Reshaping a minibinder against the cell shape protein CcmA

The target is CcmA, a cell shape determination protein from the Bacteroidota/Chlorobiota group.

Its sequence is: MSIITAGTICEGKLRSPGSIRIEGRIVGEIVAAQTVSIGSSGEVEGNVSAKTVTVGGKVSGGVLAQEKLVFESKAVVRGDVRAAKLVIDEGALFDGKCIMSDSKGMPSQIGSEVKPDLRRPDQK

The site of interest consists of strands and loops lying mostly between target residues R82 and S101, with a mixture of hydrophobic and charged side chains. Every structure and binding outcome described here is computed, and none is measured.

The starting design is a 64-residue minibinder: GPRRRLHTDRLSDGRTVTLEITYELNENGEYVFKFRFLDPSAGVRYEIEQPDPKSPDLPLRLIQ

Predicted structure:
Amino acid sequence: MSIITAGTICEGKLRSPGSIRIEGRIVGEIVAAQTVSIGSSGEVEGNVSAKTVTVGGKVSGGVLAQEKLVFESKAVVRGDVRAAKLVIDEGALFDGKCIMSDSKGMPSQIGSEVKPDLRRPDQK
Amino acid sequence: GPRRRLHTDRLSDGRTVTLEITYELNENGEYVFKFRFLDPSAGVRYEIEQPDPKSPDLPLRLIQ
């Protein structure tokens, strides 16, 4: 797990093969293979992608949660989100578009077409 | 066009939860929506279930 502590400001790309917890401020792109968790002190401006995204702070931009998106009670989310399942705690604020899509139809990366394996049964 | 809905639940302890939600199906058959809670006080959780492309209704379920 990678942790961006409060008071940290990161501009650029964060990628993790596991999970990322954000308590600081990120401007750019966050990609985790498992979970991105944005704490109540966390602020993100840009794009977030993971299987599960939990928002407890502020997000402005795009969110792609392949399996589940959770807005916790203090979440303030502005922009467009896409998720297979959306869970919202009372108190959350969302202003934007939320597109509910099955994870089978989602691209494997944010903003890019899916690159399917052109597989045929000639595998041994 | 977009549909607007006030979804109100009354909990067993008498508290009231009101969710204001605007939603529509887009050209791809996906739900597009916005929401906010009015006067949040109860600490409840909602799940929005997978959309049915043949139905414009947003499936909203209280889970806490």
């Amino acid at each position: 797990m990678s942790i961006i502590t409060a008071g940290t400001i990161c501009e650029g790309k964060l990628r993790s093969p596991g999970s990322i917890r954000i308590e600081g401020r990120i401007v750019g792109e966050i990609v985790a293979a498992q979970t991105v968790s944005i704490g109540s002190s966390g602020e993100v401006e840009g794009n977030v992608s993971a299987k599960t995204v939990t928002v407890g702070g502020k997000v402005s931009g795009g969110v792609l949660a392949q399996e589940k998106l959770v807005f916790e009670s203090k979440a303030v989310v502005r922009g467009d989100v896409r998720a297979a399942k959306l869970v919202i705690d009372e108190g959350a604020l969302f202003d934007g578009k939320c597109i509910m899509s099955d994870s089978k139809g989602m691209p494997s990366q944010i903003g890019s077409e899916v690159k399917p394996d052109l597989r045929r049964p000639d595998q041994k | 066009g977009p549909r607007r809905r006030l979804h109100t639940d009354r909990l067993s302890d008498g508290r009231t939860v009101t969710l204001e939600i605007t939603y529509e199906l887009n050209e791809n058959g996906e739900y597009v929506f916005k929401f906010r809670f009015l006067d949040p006080s109860a600490g409840v959780r909602y799940e929005i279930e997978q959309p049915d492309p043949k139905s414009p209704d947003l499936p909203l379920r209280l889970i806490q």

Each mutant makes one swap in the binder and is compared with the current lead, which at first is this starting design.

The first mutant, F33Y, alters the binder's third strand. The contacts of F33 are unknown, because the starting design cannot be placed reliably on the target. Computed binding goes up, and the mutant becomes the current lead. Y33 forms a backbone-to-backbone hydrogen bond with target C98 and rests against target M100. The added hydroxyl may help settle the strand, although no contact of its own is evident.

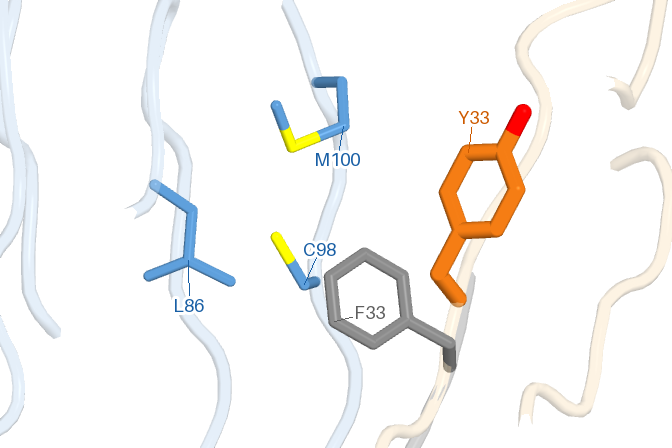
The F33Y swap beside target L86, C98 and M100, with the old side chain in gray, the new one in orange and target residues in blue. Here and below, any dashes link polar atoms that lie close in one sampled model; the discussion ignores those that don't recur across predictions.

Y33E replaces the ring lying against target M100 with an acid. The swap is expected to reduce affinity greatly and is dropped. No dependable binding mode remains, probably because a charged side chain is a poor neighbor for methionine.

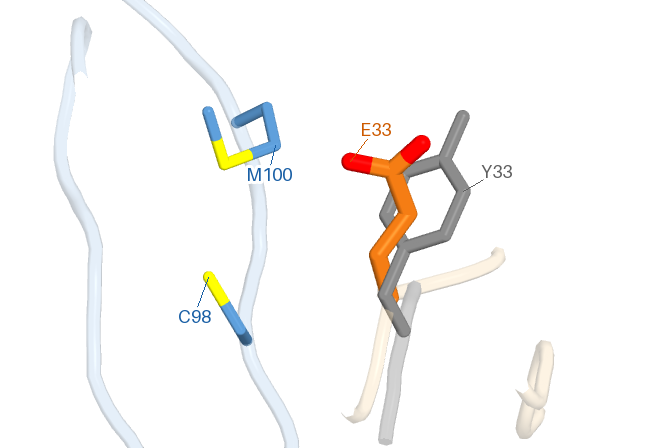
Y33E laid onto the earlier pose, with target C98 and M100.

K34S shortens the next residue along, a lysine that leans on target K97. This mutant is predicted to bind far better and takes over as the current lead, keeping Y33. The serine only grazes target F94 and G96. The gain plausibly comes from removing bulk at a tight spot, along with a positive charge beside the target's lysine.

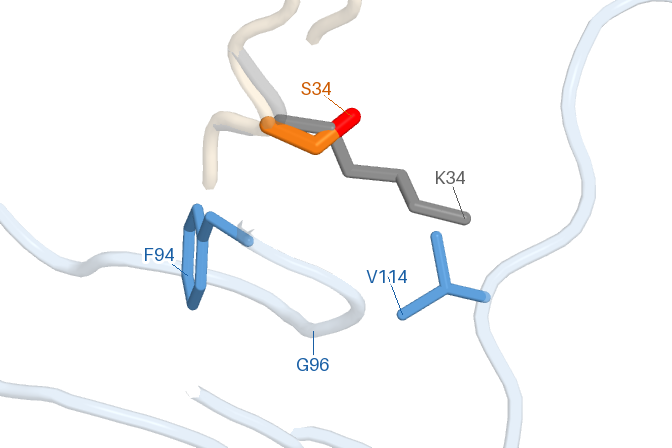
K34S with the old binder laid onto the new pose, near target F94, G96 and V114.

V44I enlarges a loop residue that touches target E90 and shares a backbone hydrogen bond with it. Computed binding goes down, so valine stays. I44 keeps the hydrogen bond but loses the packing. Farther away, binder Q50 loses target A84 and S101, and binder P51 loses target M100, suggesting that the extra bulk shifts how the binder sits.

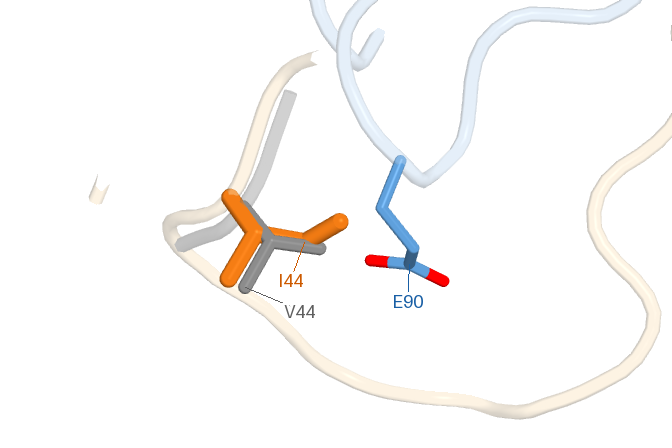
V44I next to target E90.

Y33F restores the original residue, now alongside S34, where tyrosine contacts target C98 and M100. The mutant is predicted to bind much worse and is discarded. Its placement becomes uncertain, so S34 is not sufficient alone, and the tyrosine hydroxyl appears to matter in both backgrounds.

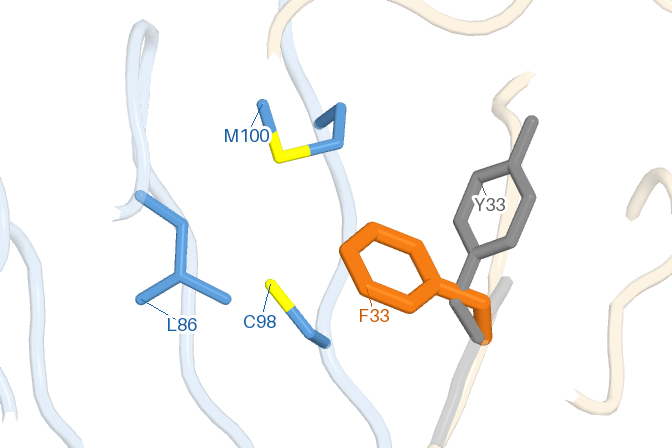
Y33F with target L86, C98 and M100.

L38T changes a loop leucine that makes no lasting contact with the target. It is expected to reduce affinity, and leucine is retained. Threonine makes no lasting contact either, so the interface offers no explanation.

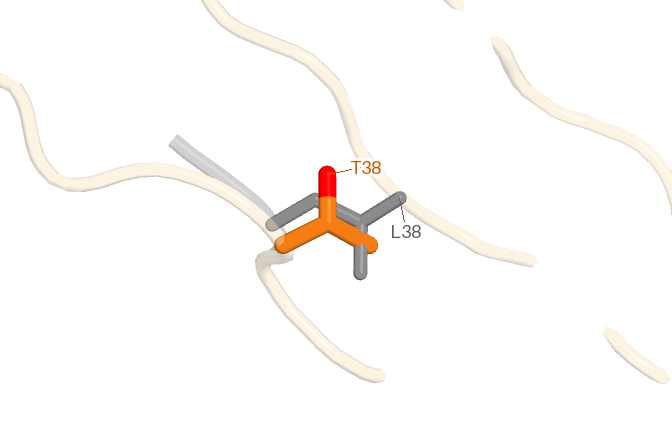
L38T with the old binder laid onto the new pose and no target residue near enough to draw.

Y46F removes a hydroxyl on the fourth strand, where the backbone of Y46 pairs with that of target I88. Computed binding falls steeply, and the lead stands. The mutant has no reliable docked position. A backbone bond does not explain the need for a hydroxyl, which may instead support the binder's own structure.

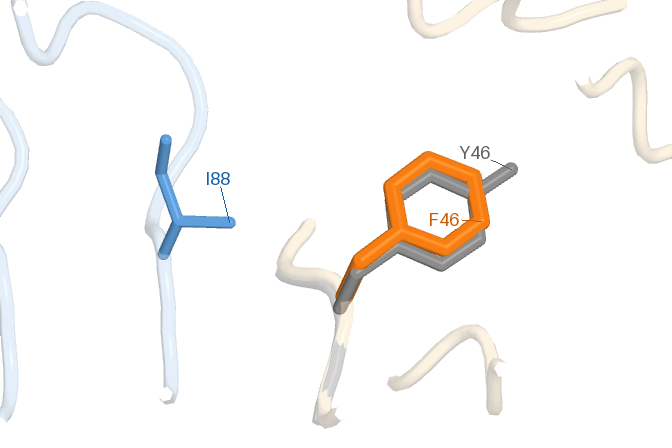
Y46F laid onto the earlier pose, with target I88.

E47L replaces a glutamate that lies against target K85 and V87 and forms a salt bridge with the lysine. The mutant is predicted to bind worse and is set aside. Leucine still touches target K85 but cannot pair with its charge, and it loses target V87. Binder E49 also loses its salt bridge to that lysine, so weaker charge pairing is a likely cause.

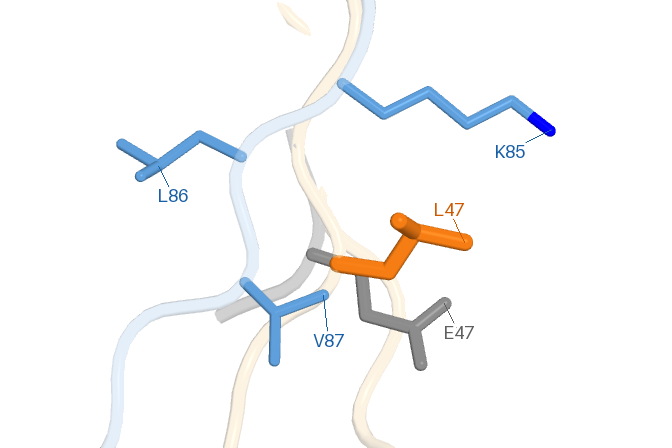
E47L with target K85, L86 and V87.

Y33E is now tried with S34 present, again replacing the tyrosine that contacts target C98 and M100. Computed binding drops sharply, and the swap is rejected. As before, no trustworthy complex emerges, consistent with an acid being ill suited to this hydrophobic patch.

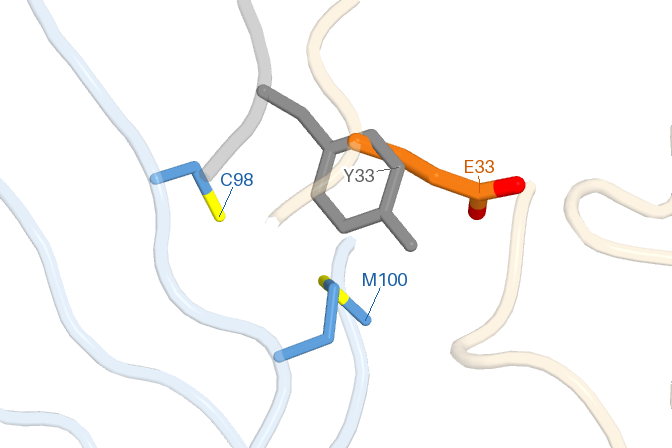
Y33E in the S34 background, laid onto the earlier pose with target C98 and M100.

Y33H puts a smaller polar ring in place of the one against target M100. A large reduction in affinity is expected, so tyrosine remains. Histidine preserves the backbone bond to target C98 but not the methionine contact. Binder E49 loses its salt bridge with target K85, and binder Q50 parts from target S101. The position seems to need both the larger ring and its hydroxyl.

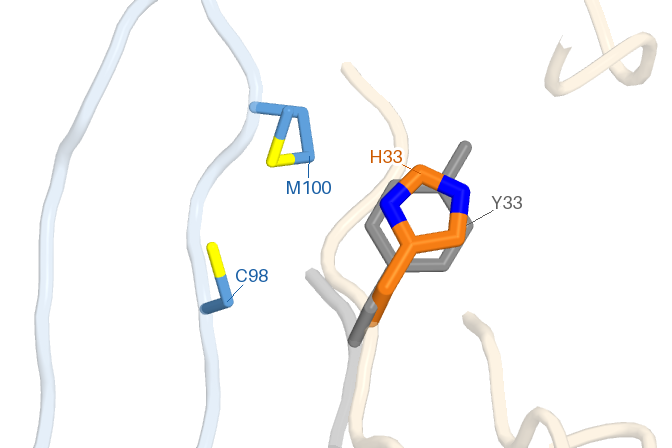
Y33H with target C98 and M100.

F37N exchanges a third-strand phenylalanine, which covers target I88, D89 and E90, for a small amide. The mutant is predicted to bind far worse and is not kept. It cannot be positioned with confidence, presumably because asparagine lacks the ring's broad nonpolar surface.

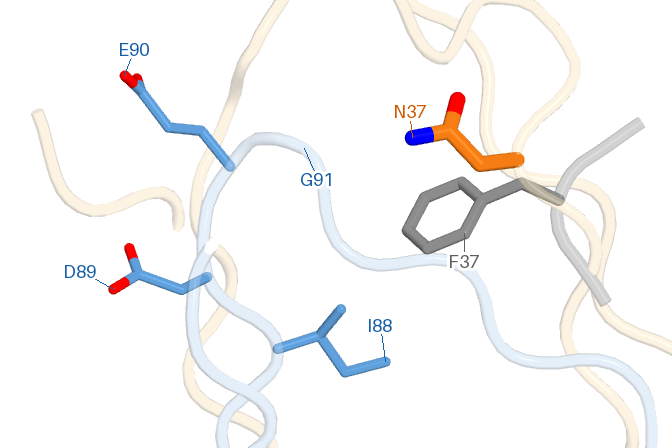
F37N with target I88, D89, E90 and G91.

S34Y introduces a ring where serine just brushes target F94 and G96. Computed binding goes down heavily, leaving serine in place. Y34 presses on target G96 and K97. Binder Q50 leaves target A84 and S101 for M100, which binder P51 no longer touches. With lysine and tyrosine both faring worse than serine, this position appears to have little room.

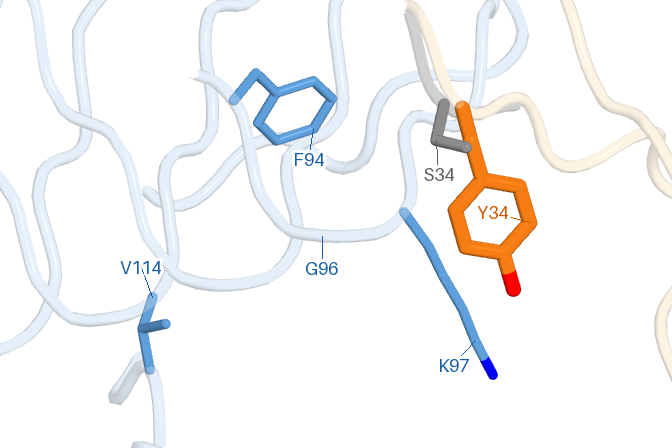
S34Y with target F94, G96, K97 and V114.

E20A trims a second-strand glutamate that has no persistent target contact. Computed binding is essentially unchanged, and the current lead holds. Alanine likewise makes no persistent contact, as fits a position outside the interface.

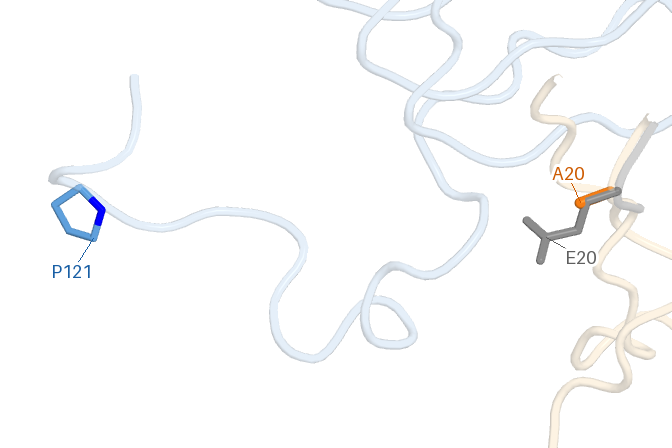
E20A with target P121.

P59E replaces a fifth-strand proline that has no stable contact with the target. The swap is expected to enhance affinity greatly, and it joins Y33 and S34 in the current lead. E59 has no stable contact either, but binder F35 now reaches target M100. Meanwhile, binder E47 stops packing against target K85, binder Q50 loses its backbone bond to target A84, and binder P51 leaves target M100. The effect seems indirect. Removing proline may let the strand adopt a better shape, though the contacts cannot separate this from an effect of the new charge.

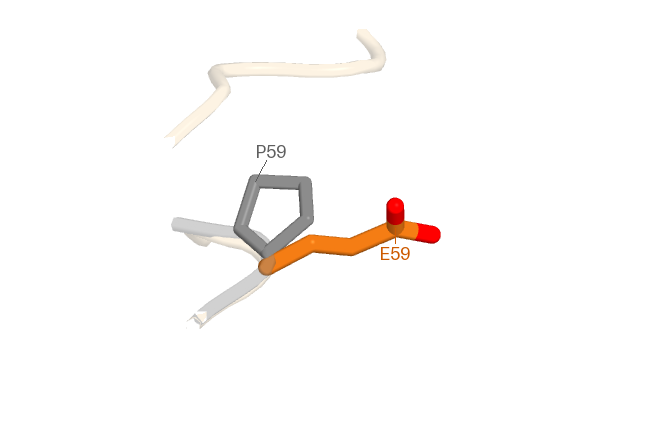
P59E with the old binder laid onto the new pose and no target residue within drawing range.

F37N is tested on this new lead, where the ring still spans target I88, D89 and E90. Computed binding goes down by a wide margin, and phenylalanine stays. Asparagine merely skims target E90. Binder F35 picks up target I88, but this apparently cannot make up for the missing ring.

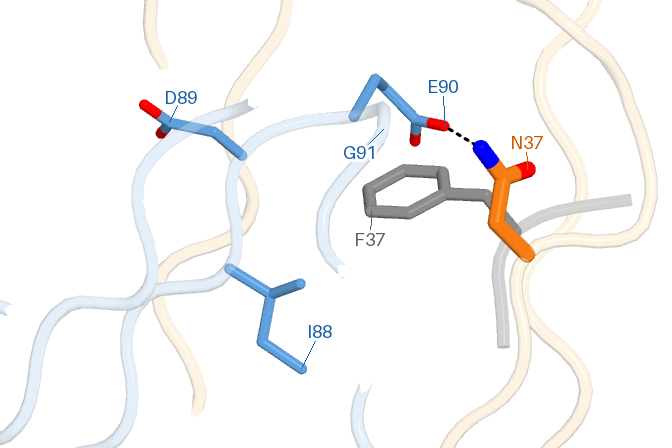
F37N in the E59 background, with target I88, D89, E90 and G91.

R45H alters a fourth-strand arginine that lies across target V87 and D89 and forms a salt bridge with the aspartate. The mutant is predicted to bind worse and is passed over. Histidine touches both residues but loses the salt bridge, probably because it is shorter and mostly uncharged.

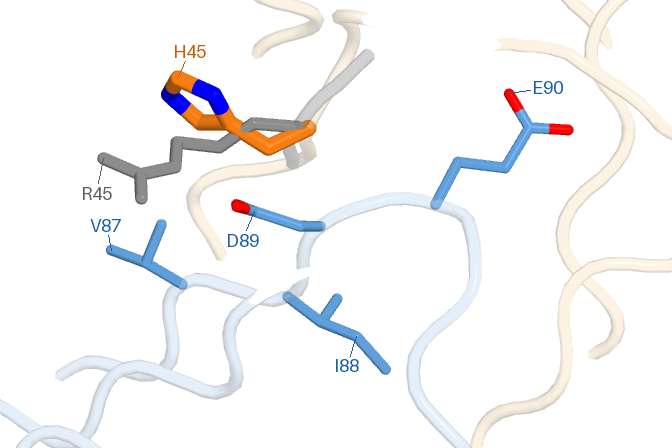
R45H with the old binder laid onto the new pose, near target V87, I88, D89 and E90.

The best design overall carries F33Y, K34S and P59E. It has a confidently modelled interface and is predicted to bind far better than the start.

Its sequence is: GPRRRLHTDRLSDGRTVTLEITYELNENGEYVYSFRFLDPSAGVRYEIEQPDPKSPDLELRLIQ

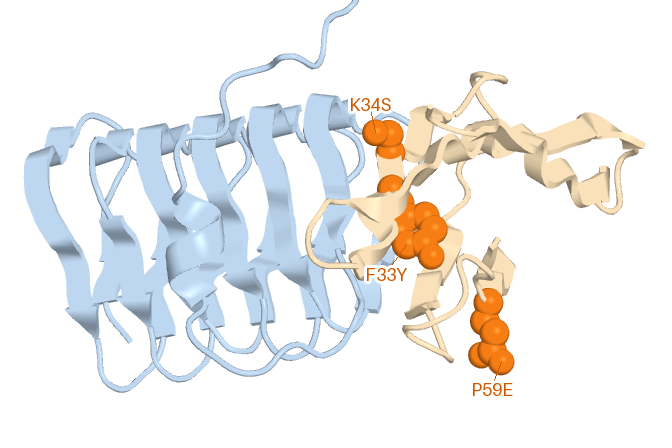
The whole final complex, with the target in pale blue, the binder in pale orange and side chains that differ from the start as orange spheres.

Against this target, the predictions favor two binder strands held by backbone hydrogen bonds, from binder Y33 to target C98 and from binder V44, Y46 and I48 to target E90, I88 and L86. Nonpolar side chains fill the space between, with binder F35 on target L86, F94, C98 and M100, binder I48 on target L86 and M100, and binder F37 on target I88 to E90. Of these, only F37 is tested by a swap. Complementary charges complete the interface, pairing binder R45, E49 and E30 with target D89, K85 and R82, respectively.

Among the binder residues tried, the predictions favor tyrosine at 33 and 46, a small serine at 34, phenylalanine at 37, valine at 44, arginine at 45 and glutamate at 47. They argue against bulk at 34, removal of either tyrosine hydroxyl, a small polar residue at 37, and loss of charge at 45 or 47. Positions without direct contacts also count, with leucine preferred to threonine at 38 and glutamate strongly preferred to proline at 59.